Antibody Fv substitutions at a charged surface of THEM4

This site on the acyl-coenzyme A thioesterase THEM4 from Bacillota posed a problem of mixed chemistry. Acidic and basic side chains lay among small hydrophobic patches, spread over helices, strands and loops. A binder had to cover the nonpolar surface while compensating the polar groups for the water it displaced.

Target sequence: MENALDAMLARGEHTFWNYLGCEYISGDQNEVKIELDAQEHHTNSLGIIHGGVLTSLMDQAMGMVATARKNLDSCVTTNLNVHFMSPMKQGRLFVSAIILHEAGRSLTSQARIHDSEGNLGCMATGSFRVIQRKS

Starting antibody Fv: VH: EVQLVQSGAEVKKPGESLKISCKGSGYSLIFYYVGWVRQMPGKGLEWMGDIYLSRGSTYYSEKFKVQVTISADKSISTAYLQWSSLKASDTAMYYCARTSSRAIRAFAYWGQGTLVTVSS VL: DIVMTQTPLSLSVTPGQPASISCRSSQSLILYDGTNALHWYLQKPGQSPQLLIYEASNRFEGVPDRFSGSGSGTDFTLKISRVEAEDVGVYYCMQSLYTKKTFGQGTKVEIK

The two are predicted to dock like this:
């Protein structure tokens, strides 16, 4: 499991993952946890975390757990539904994603973001599909 | 097996600079936190700060943030602890340690320590 | 800063007898996912520290089952069911709730 996750993280180092500022915390085939120390440039004009940043974090975490479940097979997002329930502020964001259902090449996942005080600010569901299987 | 190998013991004079290293093998340090921990002679453990090697993001204890610099060279899986001007009170054992995916934010793997002696 | 207080600071134990070490934090160490960000280390004489227990109650790989951890929130306990000669050293708790970490002051365990 660590070798598979290391390979996935290496593929992402020069991508949006690193540009966004994501940090890997833990993961296996059932759950992935990542964090972001959100800075001023992650905020919108109201001074709260941009909804696009929150969406990107949850998509990233859900895509990672889907990939971990499928042992490095490439997975892509086919649907993403996001609920922004409370404003989130600059500071450390805690992202978790789990697999809810798996059938063939399709996976359904859920993600959540909490702040450092444990408050849930947003959640998402996502659908992912395996697009390339290893021989 | 994960191993952290630190640079050797140092004997320095007050005012001199110093950079000590912590190199990982077995697994890359890039995707984990590496922390530095000080132990003064006969004293307990003190967390100095962490670095996440992939991004170079550093987090410091308030006590140490103006006294030392934590840095890394991720191409060689190495973290560094650096002083611009040593003081006699910097005499201590310095450990590096790495987190693991199973022991979230716990220091699972430790280096052998680097003894730094600062005296006239 | 979160303050970690260990008791006792020193403990002399007859071989084969149990030992118990307490660690208290100045604030709750419960993370957003319900886990406790509290860990236990042993530093044997002349050695580097080693991880014993992570997240309050999980034994790290290779740690004997005579070591156990318990507690939640602000109060935590490390127990050794039968102290052996190799268990001599200084035991530390450490919190890692956020980006900063804090060690307790240590508990020295000796054989009498």
């Amino acid at each position: 499991m660590e070798n598979a996750l290391d390979a996935m993280l290496a593929r992402g180092e020069h991508t949006f993952w690193n540009y966004l500022g994501c940090e890997y915390i833990s993961g296996d085939q059932n759950e992935v946890k990542i964090e972001l120390d959100a800075q001023e440039h992650h905020t919108n004009s109201l001074g709260i975390i941009h909804g696009g940043v929150l969406t990107s974090l949850m998509d990233q975490a859900m895509g990672m757990v889907a990939t971990a479940r499928k042992n490095l097979d490439s997975c892509v997002t086919t649907n993403l539904n996001v609920h922004f329930m409370s404003p989130m502020k600059q500071g450390r964001l805690f992202v978790s994603a789990i697999i809810l259902h798996e059938a063939g090449r399709s996976l359904t996942s859920q993600a959540r973001i909490h702040d450092s005080e444990g408050n849930l600010g947003c959640m998402a569901t996502g659908s992912f599909r395996v697009i390339q299987r290893k021989s | 097996e994960v191993q952290l190998v630190q640079s050797g013991a140092e004997v320095k004079k007050p005012g001199e600079s110093l950079k000590i290293s912590c190199k990982g093998s077995g697994y890359s340090l890039i995707f984990y936190y590496v922390g530095w921990v000080r132990q003064m002679p006969g004293k307990g453990l003190e967390w100095m700060g962490d670095i996440y090697l992939s991004r170079g993001s550093t987090y410091y204890s308030e006590k140490f943030k103006v006294q030392v610099t934590i840095s890394a060279d991720k191409s060689i899986s190495t973290a560094y602890l650096q002083w611009s001007s040593l003081k006699a009170s910097d005499t201590a054992m310095y450990y590096c340690a790495r987190t693991s995916s199973r022991a979230i934010r716990a220091f699972a793997y430790w280096g052998q320590g680097t003894l730094v002696t600062v005296s006239s | 800063d979160i303050v970690m207080t260990q008791t006792p600071l020193s403990l002399s134990v007859t071989p084969g007898q149990p030992a118990s070490i307490s660690c208290r934090s100045s604030q709750s160490l419960i993370l957003y996912d319900g886990t406790n960000a509290l860990h236990w280390y042993l530093q044997k004489p002349g050695q580097s520290p080693q991880l014993l227990i992570y997240e309050a109650s999980n034994r790290f790989e290779g740690v004997p089952d005579r070591f156990s951890g318990s507690g939640s929130g602000t109060d935590f306990t490390l127990k050794i069911s039968r102290v052996e000669a190799e268990d001599v050293g200084v035991y530390y708790c450490m919190q890692s709730l956020y980006t900063k970490k804090t060690f307790g002051q240590g508990t020295k365990v000796e054989i009498k």

All structures and changes in binding described here came from computation, and none was measured. Binder residues carry H: for the heavy chain or L: for the light chain, and target residues have no prefix. Numbering is sequential along each chain.

In the starting model, H:Tyr33, H:Tyr52 and H:Tyr59 gathered around Glu23 on a target strand, H:Phe31 rested on the helical Leu9 and Ala10, and H:Arg55 reached the backbone of Asn18. The light chain met Lys33, Arg92, Phe94, His114 and Ser116. Each step was made on, and compared with, the working design, meaning the best variant up to that point.

Step 1 combined H:Tyr52→Ala/L:Tyr98→Ser, and predicted binding was far weaker. In CDR-H2, H:Tyr52 had lain against Glu23 and hydrogen-bonded to the Tyr24 backbone. In CDR-L3, L:Tyr98 had packed against Ser116 and bonded to its backbone. With both rings gone, the complex could not be modelled reliably, and the loss could not be divided between the substitutions.

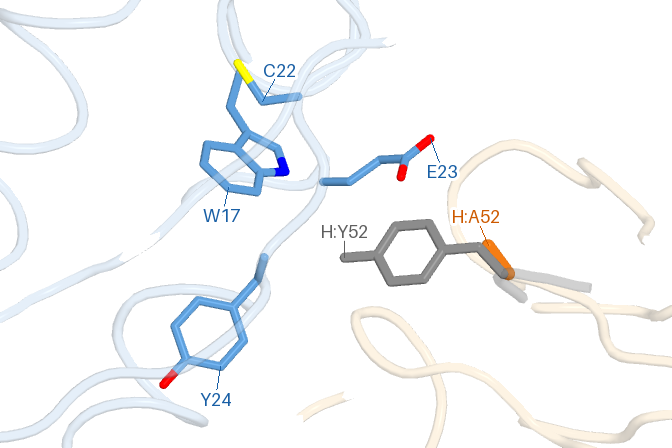
H:Tyr52→Ala beside Glu23 and Tyr24, with the old side chain gray, the new one orange and target residues blue. The close-ups each come from a single predicted structure, whose polar contacts are dashed; the text follows the consensus of the predictions, so the two can differ.

Step 2, L:Tyr98→Glu, left predicted affinity about the same. Glutamate only grazed Ser116 and lacked the tyrosine's backbone hydrogen bond, which suggested that this bond contributed little. The starting sequence remained the working design.

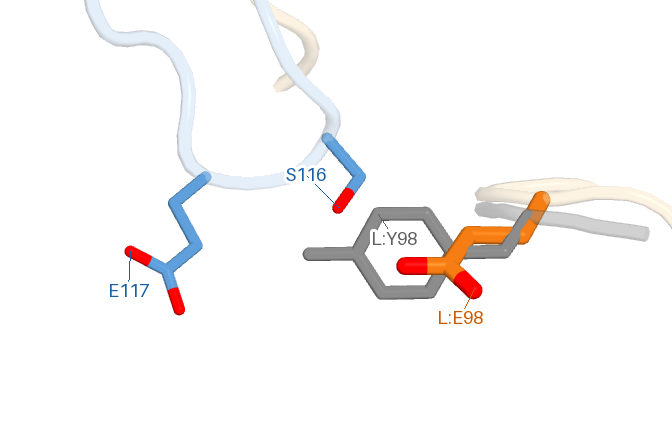
L:Tyr98→Glu near Ser116 and Glu117.

With L:Tyr98→Ile in step 3, predicted affinity rose. Isoleucine also gave up the backbone bond, but it packed against Phe94 as well as Ser116. A branched hydrocarbon plausibly suited that aromatic neighbour, although the benefit could also have come from the heavy chain, where H:Tyr32 settled against Glu2 and H:Tyr33 against Glu23 and Ile25. The substitution was carried forward.

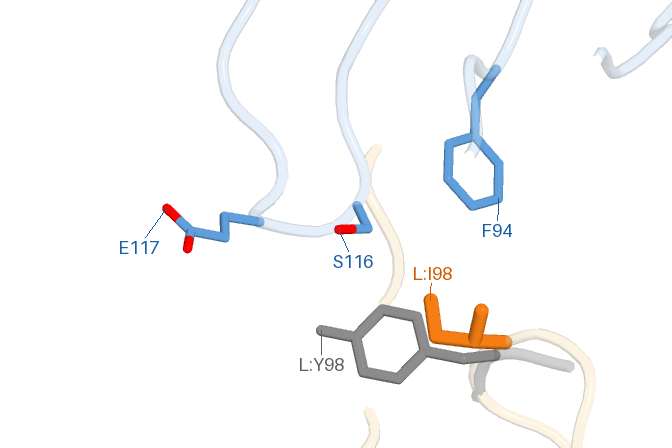
L:Tyr98→Ile with Phe94, Ser116 and Glu117.

Step 4, H:Ser57→Asp in CDR-H2, was predicted to be harmful. The serine had hydrogen-bonded to Glu23, whereas aspartate set a negative charge beside that carboxylate, probably turning attraction into repulsion. Nearby, H:Tyr33 lost its hold on Ile25 and Arg92, and H:Arg55 shifted from the backbone of Asn18 to that of Gly21 and Cys22. Serine was kept.

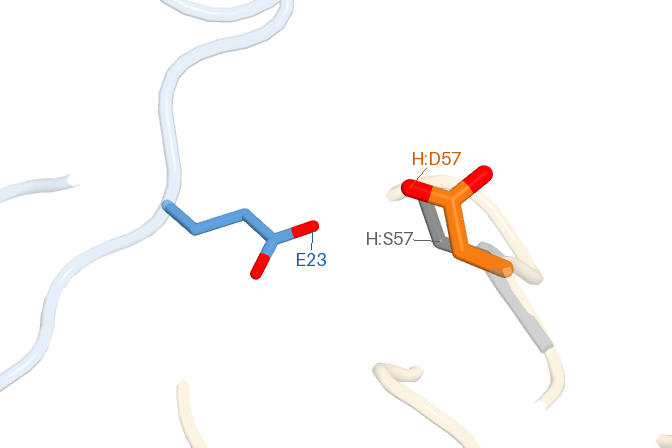
H:Ser57→Asp next to Glu23.

Step 5 made L:Tyr32→Phe in CDR-L1, and predicted binding was weaker. The ring still lay on Phe94 and His114 and now met Gly118 too. No hydrogen bond to the target had been seen for the missing hydroxyl, so local contacts did not explain the result. Farther off, H:Tyr32 and H:Tyr33 lost some packing and H:Arg105 approached the like-charged Arg92. Tyrosine stayed.

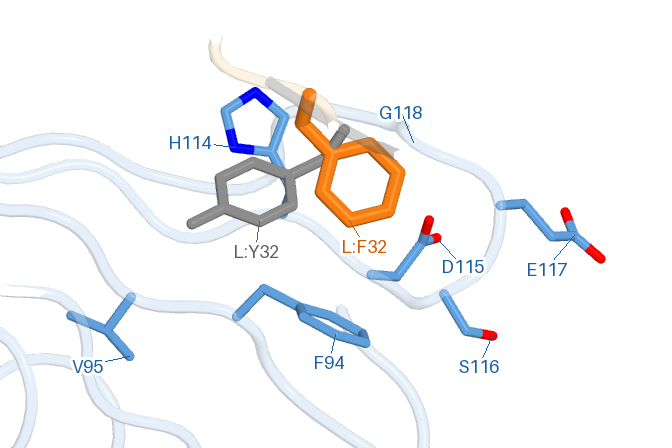
L:Tyr32→Phe among Phe94, His114 and Gly118.

In step 6, H:Tyr33→Arg/L:Tyr32→Gly, predicted affinity fell steeply. H:Tyr33 in CDR-H1 had linked Glu23 and Arg92 through hydrogen bonds while covering Ile25, and L:Tyr32 had covered Phe94 and His114. Arginine might have been repelled by Arg92, and glycine had no side chain to pack, but the variant gave no dependable structure in which to check either idea. The pair was dropped.

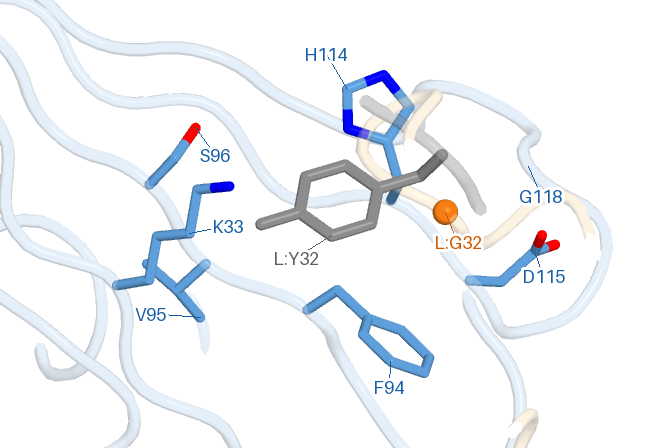
L:Tyr32→Gly with Phe94 and His114.

Step 7 introduced H:Ser54→Arg in CDR-H2 and was predicted to be harmless, though without benefit. The serine's hydrogen bond to Glu13 became a salt bridge, and the longer side chain also bonded to Asn18 and the Leu9 backbone. However, H:Tyr52 lost its bond to Tyr24 and H:Ser57 its bond to Glu23. Gains and losses may have cancelled, and the working design was unchanged.

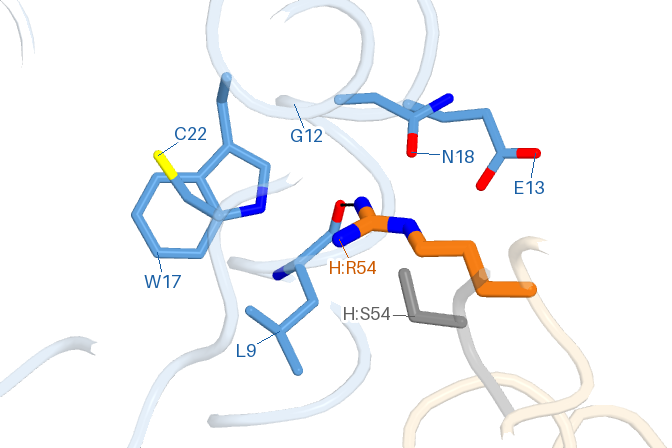
H:Ser54→Arg near Leu9, Glu13 and Asn18.

Step 8 paired H:Tyr27→Arg/L:Thr35→Lys, and predicted binding was stronger. H:Tyr27 in CDR-H1 had only brushed Asp6, and the arginine found no lasting partner. L:Thr35 in CDR-L1 had made no persistent contact, and the lysine sat near Lys33, another positive charge. These contacts did not account for the gain. Longer-range attraction to the target's acidic residues was possible, but neither substitution was tested alone. Both entered the working design.

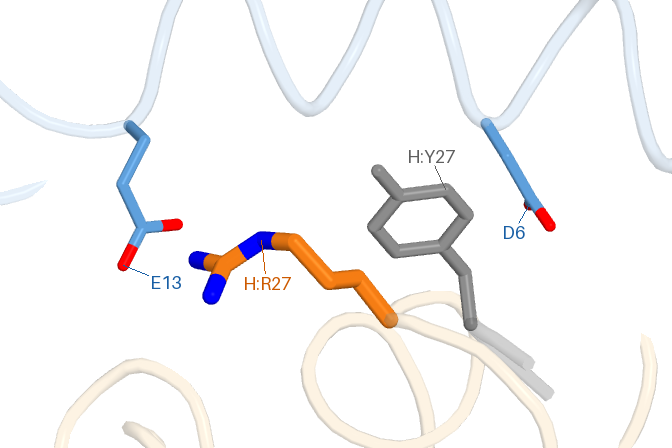
H:Tyr27→Arg with Asp6 and Glu13.

Step 9, L:Tyr32→Leu, was predicted to be very harmful. The tyrosine had rested on Phe94 and His114, while the leucine variant could not be placed on the target with confidence. Hydrophobicity alone apparently could not stand in for a flat ring with a polar tip, and the substitution was discarded.

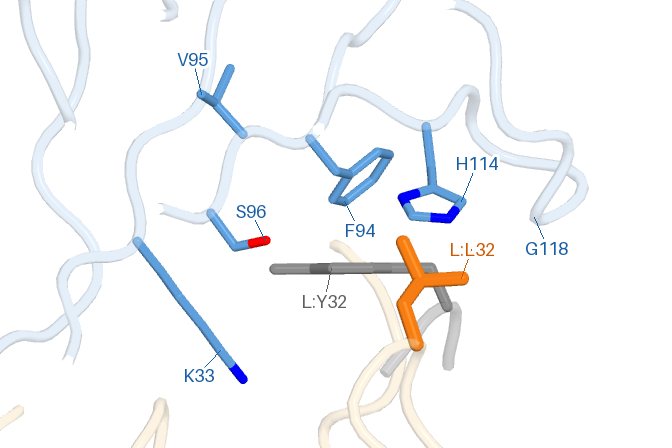
L:Tyr32→Leu beside Phe94, His114 and Gly118.

After L:Asp33→Trp in step 10, predicted affinity fell. This CDR-L1 aspartate had formed a salt bridge with Lys33, and tryptophan merely leaned on the lysine. Heavy-chain packing around Glu23 loosened too, and H:Ser54 lost its bond to Glu13. Extra bulk seemed a poor exchange for a complementary charge, and aspartate was retained.

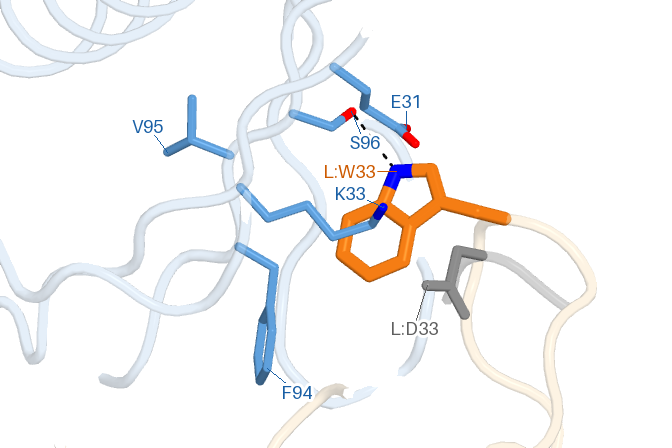
L:Asp33→Trp near Glu31, Lys33 and Phe94.

Step 11, H:Ile104→Gly in CDR-H3, was predicted to be helpful. Isoleucine had packed against Ser26, and glycine hardly reached Ile25 or Ser26, but H:Ser101 gained a backbone-to-backbone hydrogen bond with Gly27. Less bulk or more backbone freedom may have let the loop fit the strand better. The gain came despite looser packing by H:Tyr59 and L:Ile98, and despite like charges drawing together, H:Arg105 with Arg92 and L:Asp33 with Glu31. Glycine joined the working design.

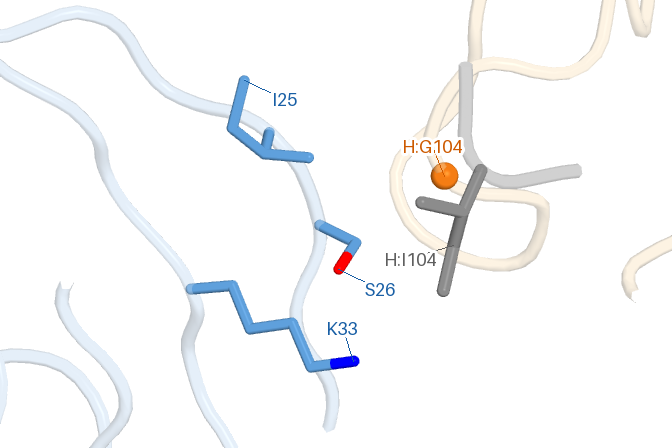
H:Ile104→Gly alongside Ile25, Ser26 and Lys33.

Step 12 tried L:Tyr32→Ile, which gave weaker predicted binding. Isoleucine kept His114 and reached Gly118 but no longer covered Phe94, and H:Ser101 lost its packing against Glu2. Leaving Phe94 may have mattered, though it could not be the whole explanation at this position, since phenylalanine had kept that contact and also fared worse. Isoleucine was not adopted.

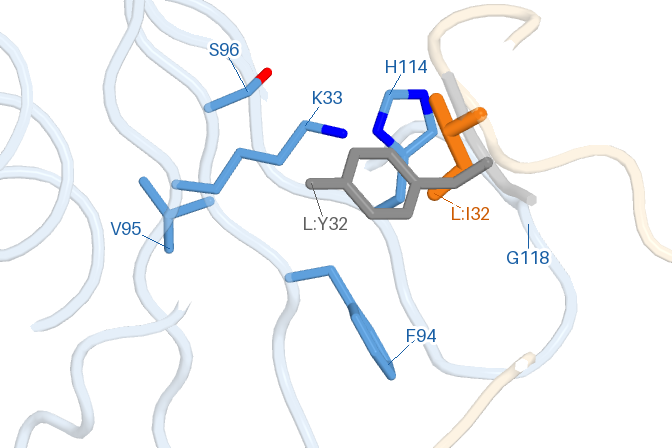
L:Tyr32→Ile with Phe94, His114 and Gly118.

With H:Arg55→Asn in step 13, predicted affinity fell sharply. The CDR-H2 arginine had stretched across Gly21 to hydrogen-bond with the Asn18 backbone. The shorter, neutral asparagine bonded to Glu23 instead, while H:Tyr33 lost its packing there and H:Ser54 released Glu13. Arginine's reach, and perhaps its charge in this acidic area, appeared to support the surrounding contacts, and it was kept.

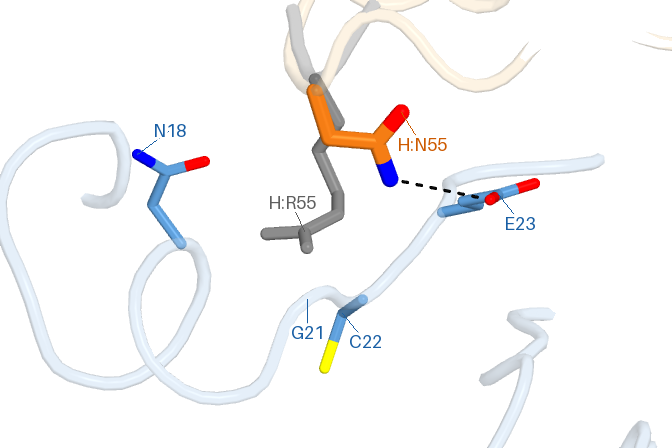
H:Arg55→Asn near Asn18, Gly21 and Glu23.

Step 14 combined H:Arg55→Asn/L:Ile98→Tyr, and predicted binding was far weaker. Asparagine bonded to the Gly21 backbone this time, again missing Asn18. The restored tyrosine packed against Phe94 and Ser116, which isoleucine by then only skimmed, and regained its backbone bond. Those contacts did not rescue the variant, which was set aside. Given step 13, losing the arginine was the likely main cause.

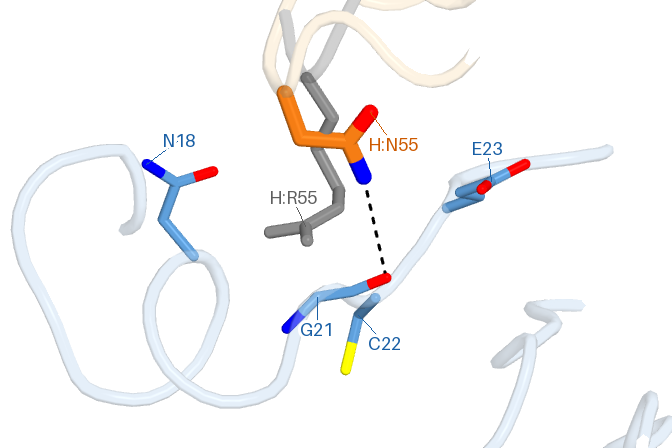
H:Arg55→Asn with Asn18, Gly21, Cys22 and Glu23.

Step 15, H:Tyr59→Thr in CDR-H2, made little difference to predicted affinity. The tyrosine had hydrogen-bonded to Glu23 and Arg92 and lain against the latter, whereas threonine had no regular contact with the target. Those interactions seemed dispensable, perhaps because H:Tyr33 engaged the same residues. The working design kept its tyrosine.

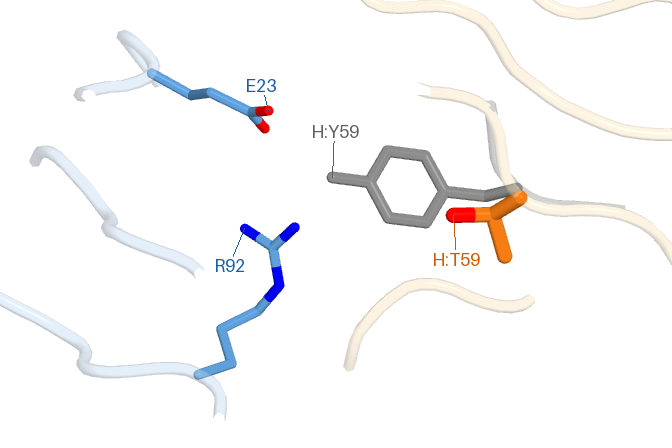
H:Tyr59→Thr beside Glu23 and Arg92.

Step 16, H:Tyr33→Glu/L:Tyr32→Ser, was predicted to be severely harmful. Glutamate kept none of the tyrosine's contacts with Glu23, Ile25 and Arg92, possibly because Glu23 repelled it. Serine still touched His114 but left Phe94 uncovered. A new salt bridge from H:Arg27 to Glu13 did not compensate. Neither substitution was tested alone, and neither was carried forward.

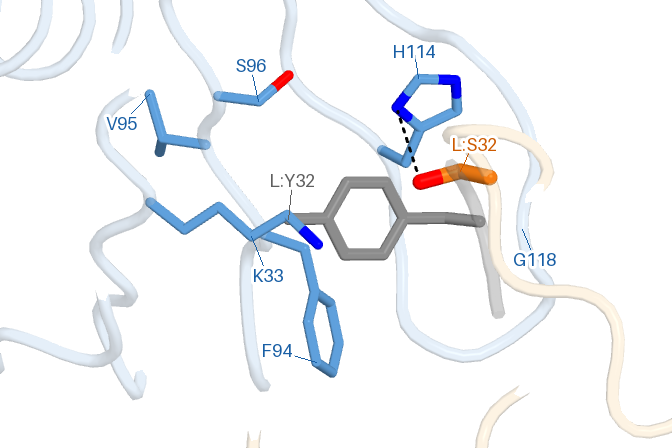
L:Tyr32→Ser near Phe94 and His114.

The best design overall carried H:Tyr27→Arg/H:Ile104→Gly/L:Thr35→Lys/L:Tyr98→Ile. Its predicted binding was far stronger than that of the start, and its interface was modelled with confidence. In that model L:Lys35 formed a salt bridge with Glu31 while remaining close to Lys33.

Final sequence: VH: EVQLVQSGAEVKKPGESLKISCKGSGRSLIFYYVGWVRQMPGKGLEWMGDIYLSRGSTYYSEKFKVQVTISADKSISTAYLQWSSLKASDTAMYYCARTSSRAGRAFAYWGQGTLVTVSS VL: DIVMTQTPLSLSVTPGQPASISCRSSQSLILYDGKNALHWYLQKPGQSPQLLIYEASNRFEGVPDRFSGSGSGTDFTLKISRVEAEDVGVYYCMQSLITKKTFGQGTKVEIK

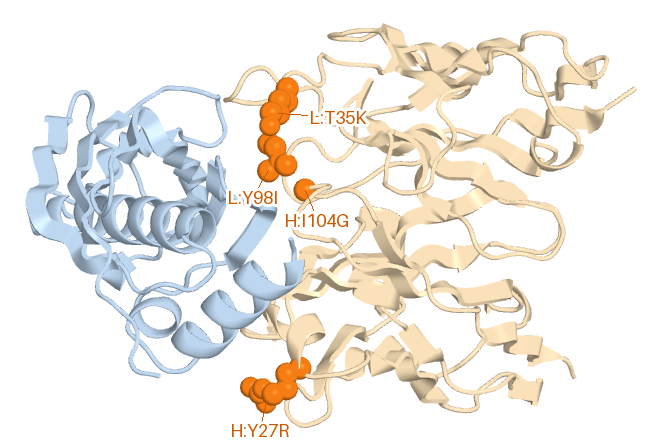
The whole final complex, with the target pale blue, the binder pale orange and side chains that differ from the start as orange spheres.

Taken together, the predictions favored a long, positive arginine at H:55 to reach the Asn18 backbone, and tyrosine at L:32 against Phe94 and His114, where even phenylalanine fell short. They also favored a small neutral hydrogen-bond donor at H:57 beside Glu23 and an acidic side chain at L:33 opposite Lys33. Tyrosines at H:33 and H:52, around Glu23, appeared worth keeping, although the evidence for each came only from paired substitutions.

Predicted affinity rose with glycine at H:104, with isoleucine at L:98, and with arginine at H:27 and lysine at L:35 taken together. H:54 tolerated arginine and H:59 tolerated threonine, so adding or removing contacts did not by itself decide an outcome. The predictions argued against placing a negative charge beside Glu23, shortening H:Arg55 to asparagine, trading the Lys33 salt bridge for bulk, or replacing L:Tyr32 with a purely hydrophobic side chain.